# Editing a minibinder against a Brevibacterium DUF6941 protein

The target was a DUF6941 family protein from Brevibacterium, and the starting design was a 71-residue minibinder.

Target sequence: MAELDYAYLADYATVSEGKITAVGASFTHMFTPSLPSQSNFSIAGRIRVMEQENPPEISIDVRAEKSQQHMEINGQIHPSPASIVYDGKVGILFTLEVSMEMKHAELVTVDISLGGEKQRRLAFELTTQPREAEAN

Starting design: MKIDILSIEEDDDNTVTVVAEVDGKKYIIIIKDLGDGTYDVKIYGDDDDSDKLYNALKAVISLVINQYLKR

Computed backbone of the complex, before any changes:
Amino acid sequence: MAELDYAYLADYATVSEGKITAVGASFTHMFTPSLPSQSNFSIAGRIRVMEQENPPEISIDVRAEKSQQHMEINGQIHPSPASIVYDGKVGILFTLEVSMEMKHAELVTVDISLGGEKQRRLAFELTTQPREAEAN
Amino acid sequence: MKIDILSIEEDDDNTVTVVAEVDGKKYIIIIKDLGDGTYDVKIYGDDDDSDKLYNALKAVISLVINQYLKR
Repeated sequence: MAELDYAYLADYATVSEGKITAVGASFTHMFTPSLPSQSNFSIAGRIRVMEQENPPEISIDVRAEKSQQHMEINGQIHPSPASIVYDGKVGILFTLEVSMEMKHAELVTVDISLGGEKQRRLAFELTTQPREAEAN
Repeated sequence: MKIDILSIEEDDDNTVTVVAEVDGKKYIIIIKDLGDGTYDVKIYGDDDDSDKLYNALKAVISLVINQYLKR
């Protein structure tokens, strides 16, 4: 029985020594001085599964509707061979880097699903106003 | 653009082969950890070089590196 323990946005995130290292994590607004622009960010999280459970399929769906950007990534992910059970489950860390062309200041959404069931929506506003990017 | 990761195979301690399908077209991605913090990435498949395809493949590569090579 797989569960999404947490997920968040970051300016950058990577896995190092079984931990996430993230810079600029948990933002709600991203600033760009002009459009069109490339928006670059990471999605990071942890899935918890039973040790004997078949690996879950994860779906990560990123959308910027006005800019006509849609990226959906689907795949099965596995715990590391070095994973150790804690609180009845093993953890699977994930990070991915997203780059997309933005043509509009708009809400960007990230929907995360496990086994076909939606678990979480992350979101941020791309803005050309520096004060809004600091409003977290 | 829909990306389906069909398989991820660890070929040895430092190489991973990914089969992915992007909007119905298959790509084979071979990622080798060079040991100095860099990776050699070879992509085999359709000759489409659109920015959206590039961004999709980059996202997949980053996920695989962090799941299987940096763990």

Every structure and outcome here came from computation, and none was measured in an experiment.

The binder's first strand lay alongside a target strand, with M1, I3 and I5 making backbone hydrogen bonds along target H70, E72 and N74. Binder D4 also bonded to target N74. On the binder's helix, K52, N55 and S62 reached the backbone of target Q68, S99 and E97 respectively, while N66 bonded to target T14, V15 and T95. In the tail beyond the helix, K70 also bonded to target T14.

Each mutant was built on the working design, the best so far, and its edits were kept only if the prediction improved.

1. Next to the starting design, the K52->D, A59->F mutant was predicted to bind far worse. On the helix, phenylalanine pressed against target M71, L96, E97 and V98, a surface alanine had only grazed. D52 lost the bond to target Q68, and binder N55 let go of target S99, suggesting that the ring may have propped the helix away.

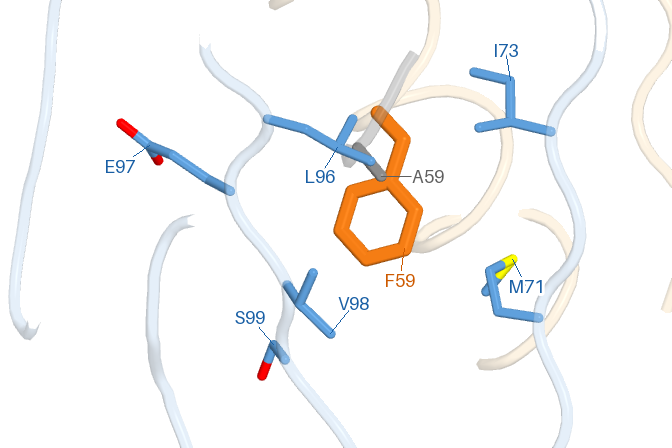
A59->F beside target M71, L96, E97 and V98, with the old side chain gray, the new one orange and target residues blue. The close-ups each come from a single predicted structure, whose polar contacts are dashed; only those that persist from model to model count as bonds in the text.

2. Where K42->E and Q67->L were made, predicted affinity climbed. Position 67, on the helix, went from light contact to packing against target I77 and F94, natural partners for a nonpolar leucine. Position 42, on the fourth strand, had no stable contact either way, so leucine was the likelier cause, though it was not tested alone. Both edits were kept.

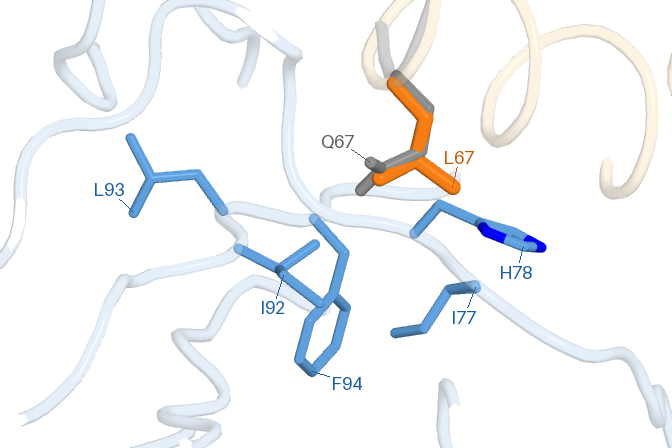
Q67->L near target I77, H78 and F94.

3. I5->H, A56->V and L63->F were evaluated together, and the computed effect on binding was strongly unfavorable. On the helix, F63 added packing against target I73, but V56 made no lasting contact and the bonds to target S99 and E97 disappeared. The strand's backbone bond to target N74 shifted from position 5 to L6. Both strand and helix may have been displaced.

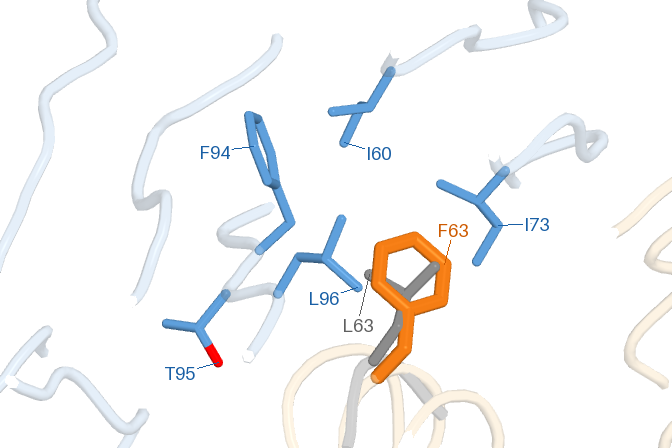
L63->F among target I73, F94 and L96.

4. With M1->P, I3->V and K52->E, the binder was expected to bind better. The smaller V3 still packed against target I73 and gained a backbone bond to target N74, while K2 settled against target E72. Proline, which lacks a backbone NH within a chain, kept the pairing with target E72 but not H70, and E52 gave up the bond to target Q68. The strand may simply have fitted more snugly. All three edits joined the working design.

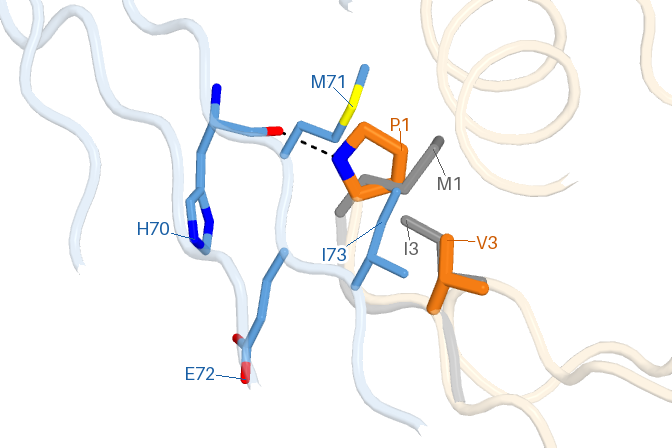
I3->V and M1->P along target H70, M71, E72 and I73.

5. Next to the working design, the E21->L, K70->N mutant was predicted to bind about equally well. Position 21, on the second strand, stayed out of steady contact. In the tail, the shorter asparagine lost lysine's bonds to target T14 and V15, which suggested they contributed little. Neither edit was kept.

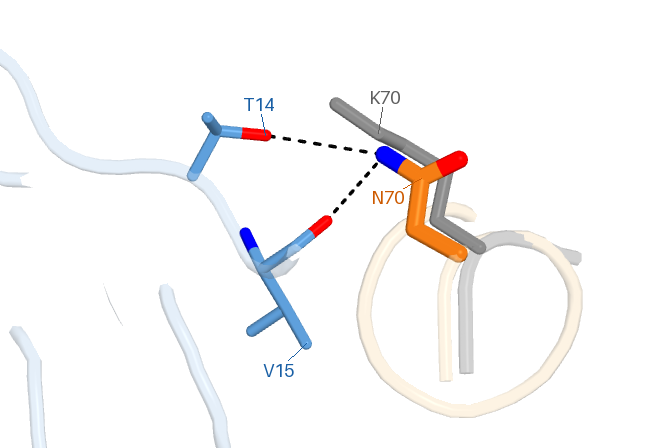
K70->N beside target T14 and V15.

6. Where P1->R and S62->V were made, modelled affinity fell sharply. R1 restored backbone pairing with target H70, but valine lacked the hydroxyl that let serine bond to the backbone of target E97. Binder A59 and V60 also lost their packing, hinting at a poorly seated helix.

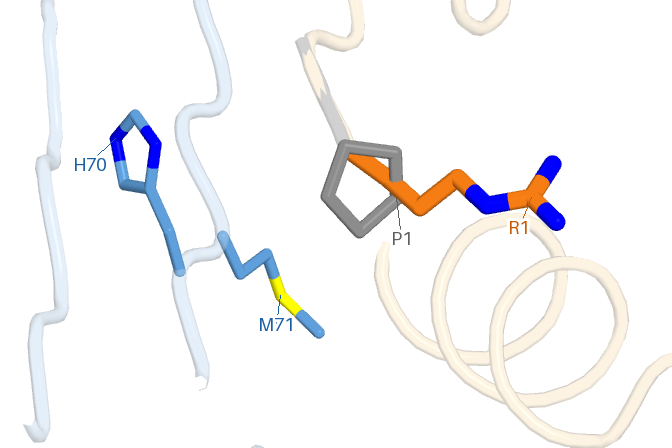
P1->R beside target H70 and M71.

7. The computed verdict on L63->K with K70->R was strongly unfavorable. No reliable binding arrangement emerged, so the new contacts were unknown. L63 had rested lightly by target I73, F94 and L96, and placing a charge in that oily patch seemed more disruptive than exchanging positive residues in the tail.

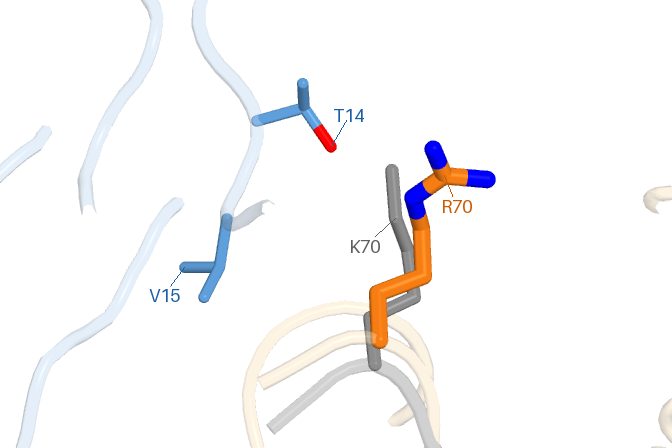
K70->R near target T14 and V15, with the mutant laid onto the earlier design's pose.

8. Given N55->D and R71->K, the binder was expected to bind about as well as before. Aspartate still lay against target S99 but, lacking asparagine's donor group, lost the backbone bond. K71 left target S80. Those losses were apparently tolerable, or offset by binder Y68 packing against target H78. The working design stayed unchanged.

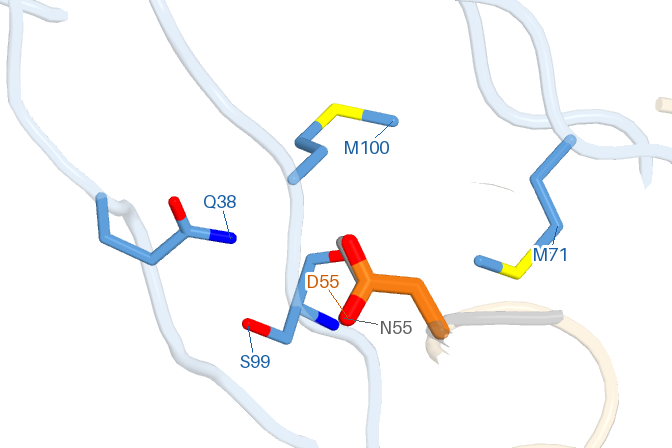
N55->D near target Q38, S99 and M100.

9. Compared with the working design, the A59->R, S62->E, L67->F mutant was predicted to bind far worse. It could not be placed on the target with confidence. All three edits enlarged helix residues already touching the target, and the charged arginine seemed especially ill suited to alanine's spot against target M71 and L96.

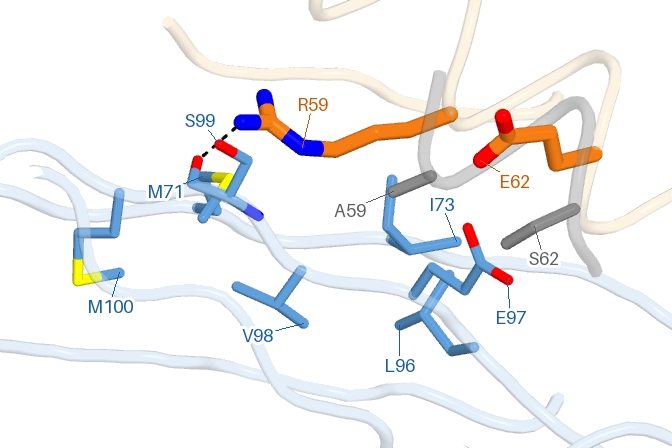
A59->R and S62->E near target M71, L96 and E97.

10. Where V3->I and R71->N were made, predicted affinity slipped. Isoleucine preserved valine's strand contacts, while the shorter N71 only brushed target S80. Binder A59 and V60 lost packing against target L96 and I73, and D4 came near the like charge of target E57. The extra bulk at position 3 may have nudged the binder aside.

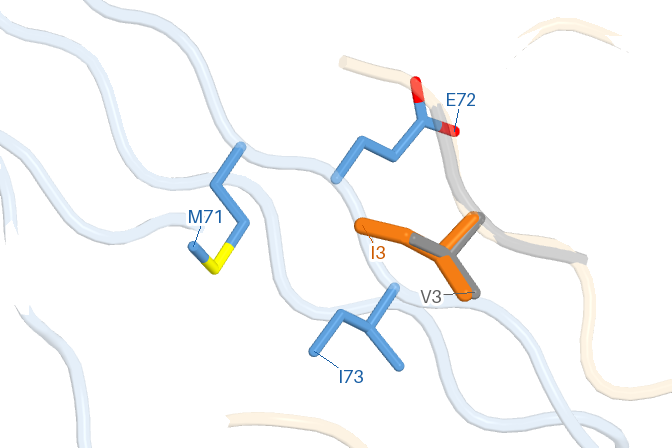
V3->I beside target M71, E72 and I73.

11. P1->M, K2->E and I5->V were assessed together, and the prediction was unfavorable. Methionine regained pairing with target H70, but position 2 now set a negative charge beside target E72, plausibly turning attraction into repulsion. V5 held the backbone bond to target N74 while losing isoleucine's packing there.

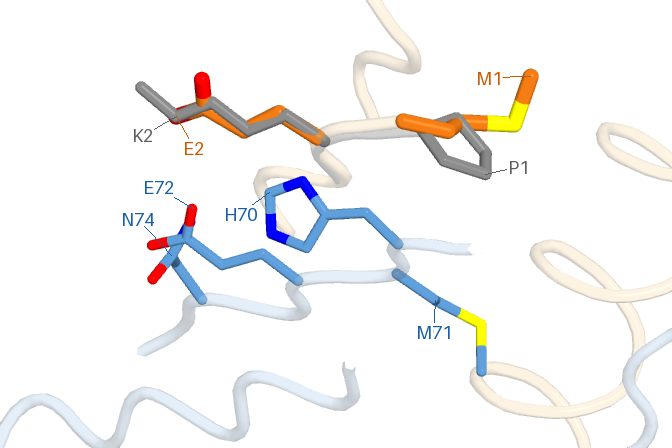
P1->M and K2->E along target H70, M71, E72 and N74.

12. With D4->S and S62->T, the binder was expected to bind worse. The shorter S4 lost its hydrogen bond to target N74. T62 still touched target E97 but no longer bonded to its backbone despite retaining a hydroxyl, perhaps because the added methyl group changed its orientation.

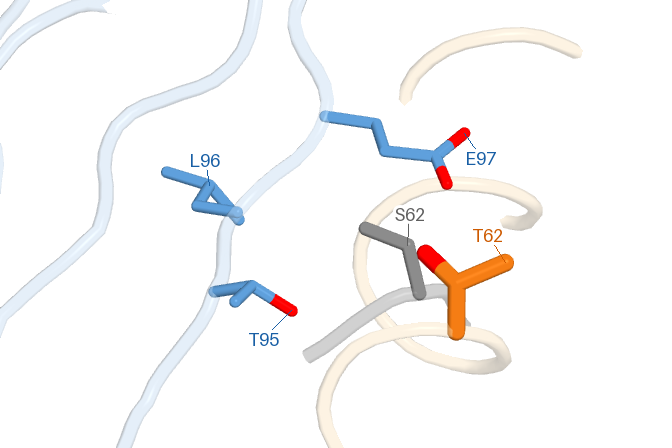
S62->T beside target T95, L96 and E97.

13. Next to the working design, the K2->H, A59->W mutant was predicted to bind far worse. Histidine bonded to target E72, and tryptophan lay against target M71 and V98. However, binder N55 parted from target S99 and V60 from target I73. As with phenylalanine, a large ring at 59 appeared to cost its neighbours their contacts.

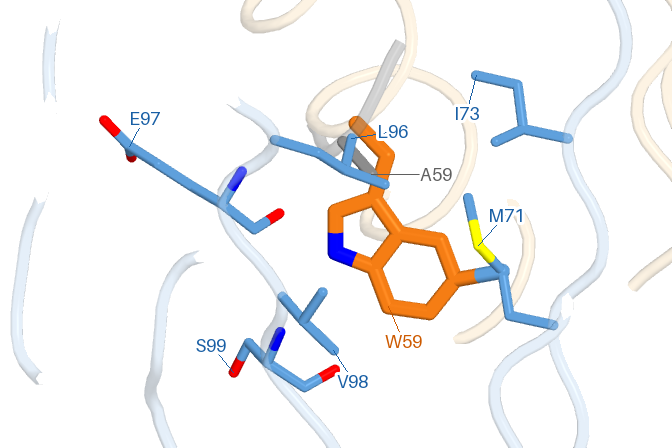
A59->W among target M71, L96, V98 and S99.

14. Where K2->V, N55->H and V60->D were made, computed affinity dropped steeply. The modelled complex was too uncertain to show new contacts. The original residues had packed against target E72, S99 and I73 respectively, and forcing aspartate against that nonpolar isoleucine was a plausible source of trouble.

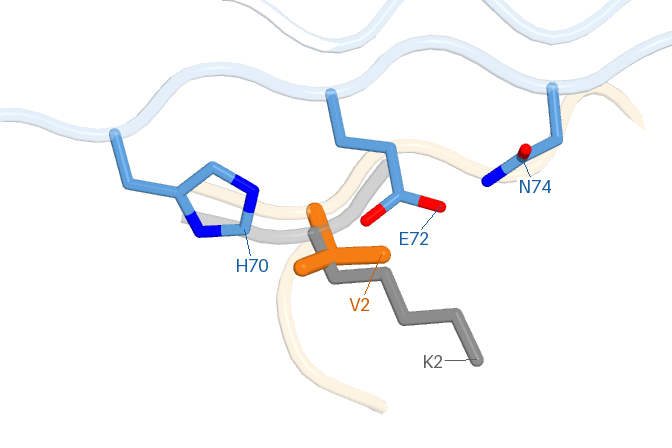
K2->V near target H70, E72 and N74.

15. For N55->H, L67->E and R71->S, the predicted effect was strongly unfavorable. H55 traded its bond to target S99 for one to target Q38, and S71 lost touch with target S80. E67 still lay against target I77 and F94 and even bonded to the latter's backbone, but that probably could not repay the cost of burying a charge.

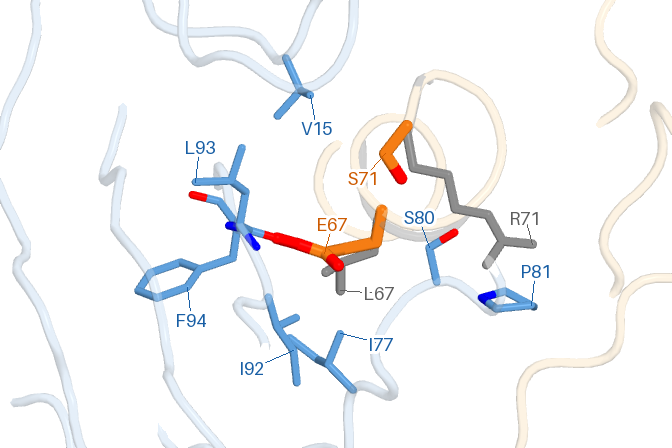
L67->E and R71->S near target I77, S80 and F94.

16. Given I5->S and K58->R, the binder was expected to bind far worse. Helix position 58 only skimmed target S99 with either side chain. Serine lost both the backbone bond and the packing with target N74, so removing a strand-favoring isoleucine was the likelier explanation.

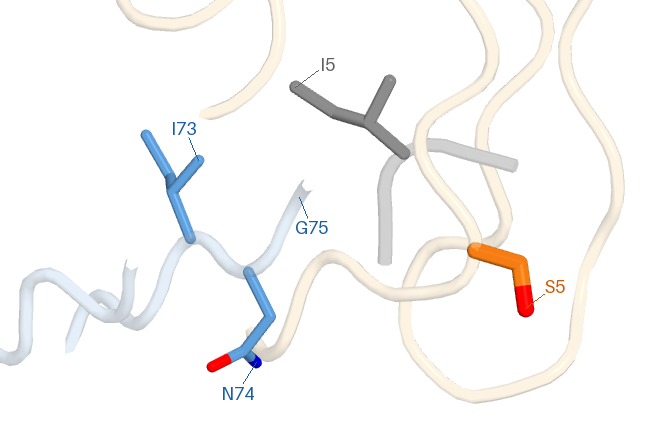
I5->S beside target I73, N74 and G75.

17. Against the working design, the A56->I, L63->K, R71->M mutant was predicted to bind far worse. It yielded no trustworthy placement. Both mutants carrying K63 had now ended this way with different companion edits, strengthening the suspicion that the patch around target I73, F94 and L96 disfavored a charge.

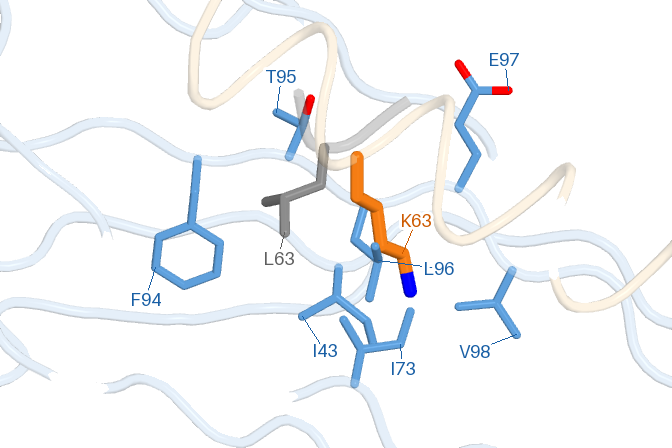
L63->K near target I73, F94 and L96, with the mutant overlaid on the earlier design's pose.

18. Where V3->I and A56->Y were made, modelled affinity declined. Both larger side chains gained packing against target M71, but K2 lost its packing with target E72, A59 its packing with target L96, and Y68 its bond to target H78. Filling one spot seemed to loosen others.

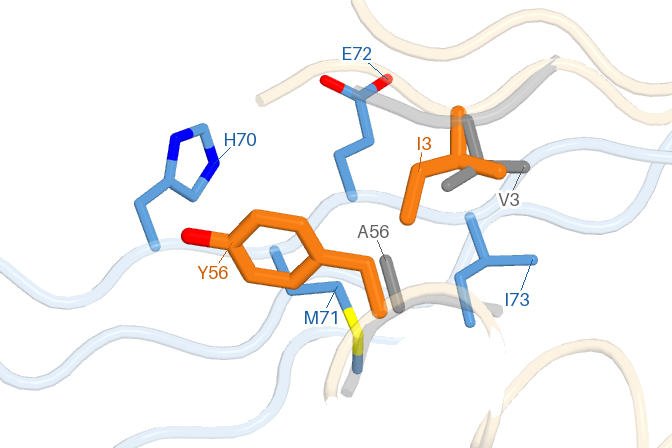
V3->I and A56->Y around target M71, E72 and I73.

The best design overall was mutant 4, which carried M1->P, I3->V, K42->E, K52->E and Q67->L. It was predicted to bind better than the start, with a confidently modelled interface.

Final design: PKVDILSIEEDDDNTVTVVAEVDGKKYIIIIKDLGDGTYDVEIYGDDDDSDELYNALKAVISLVINLYLKR

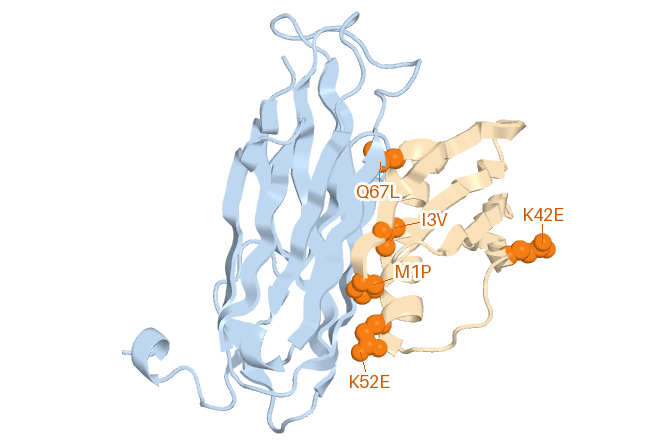
The final complex, with the target pale blue, the binder pale orange and side chains that differ from the start as orange spheres.

The predictions favored a binder whose first strand paired with target E72 through N74. That meant proline at 1, lysine rather than an acid at 2, compact valine at 3, hydrogen-bonding aspartate at 4 and isoleucine at 5. Because edits came in groups, these individual preferences remained inferences.

On the helix, they favored small alanines at 56 and 59, with nonpolar V60, L63 and L67 facing the surface formed by target I73, I77, F94 and L96. Serine at 62 suited the backbone of target E97, while N66 and Y68 supplied further hydrogen bonds. The bonds from N55 and K70 looked more dispensable. The things to avoid were bulk at 56 and 59, charges at 59, 60, 63 or 67, and edits that broke the strand pairing at 5.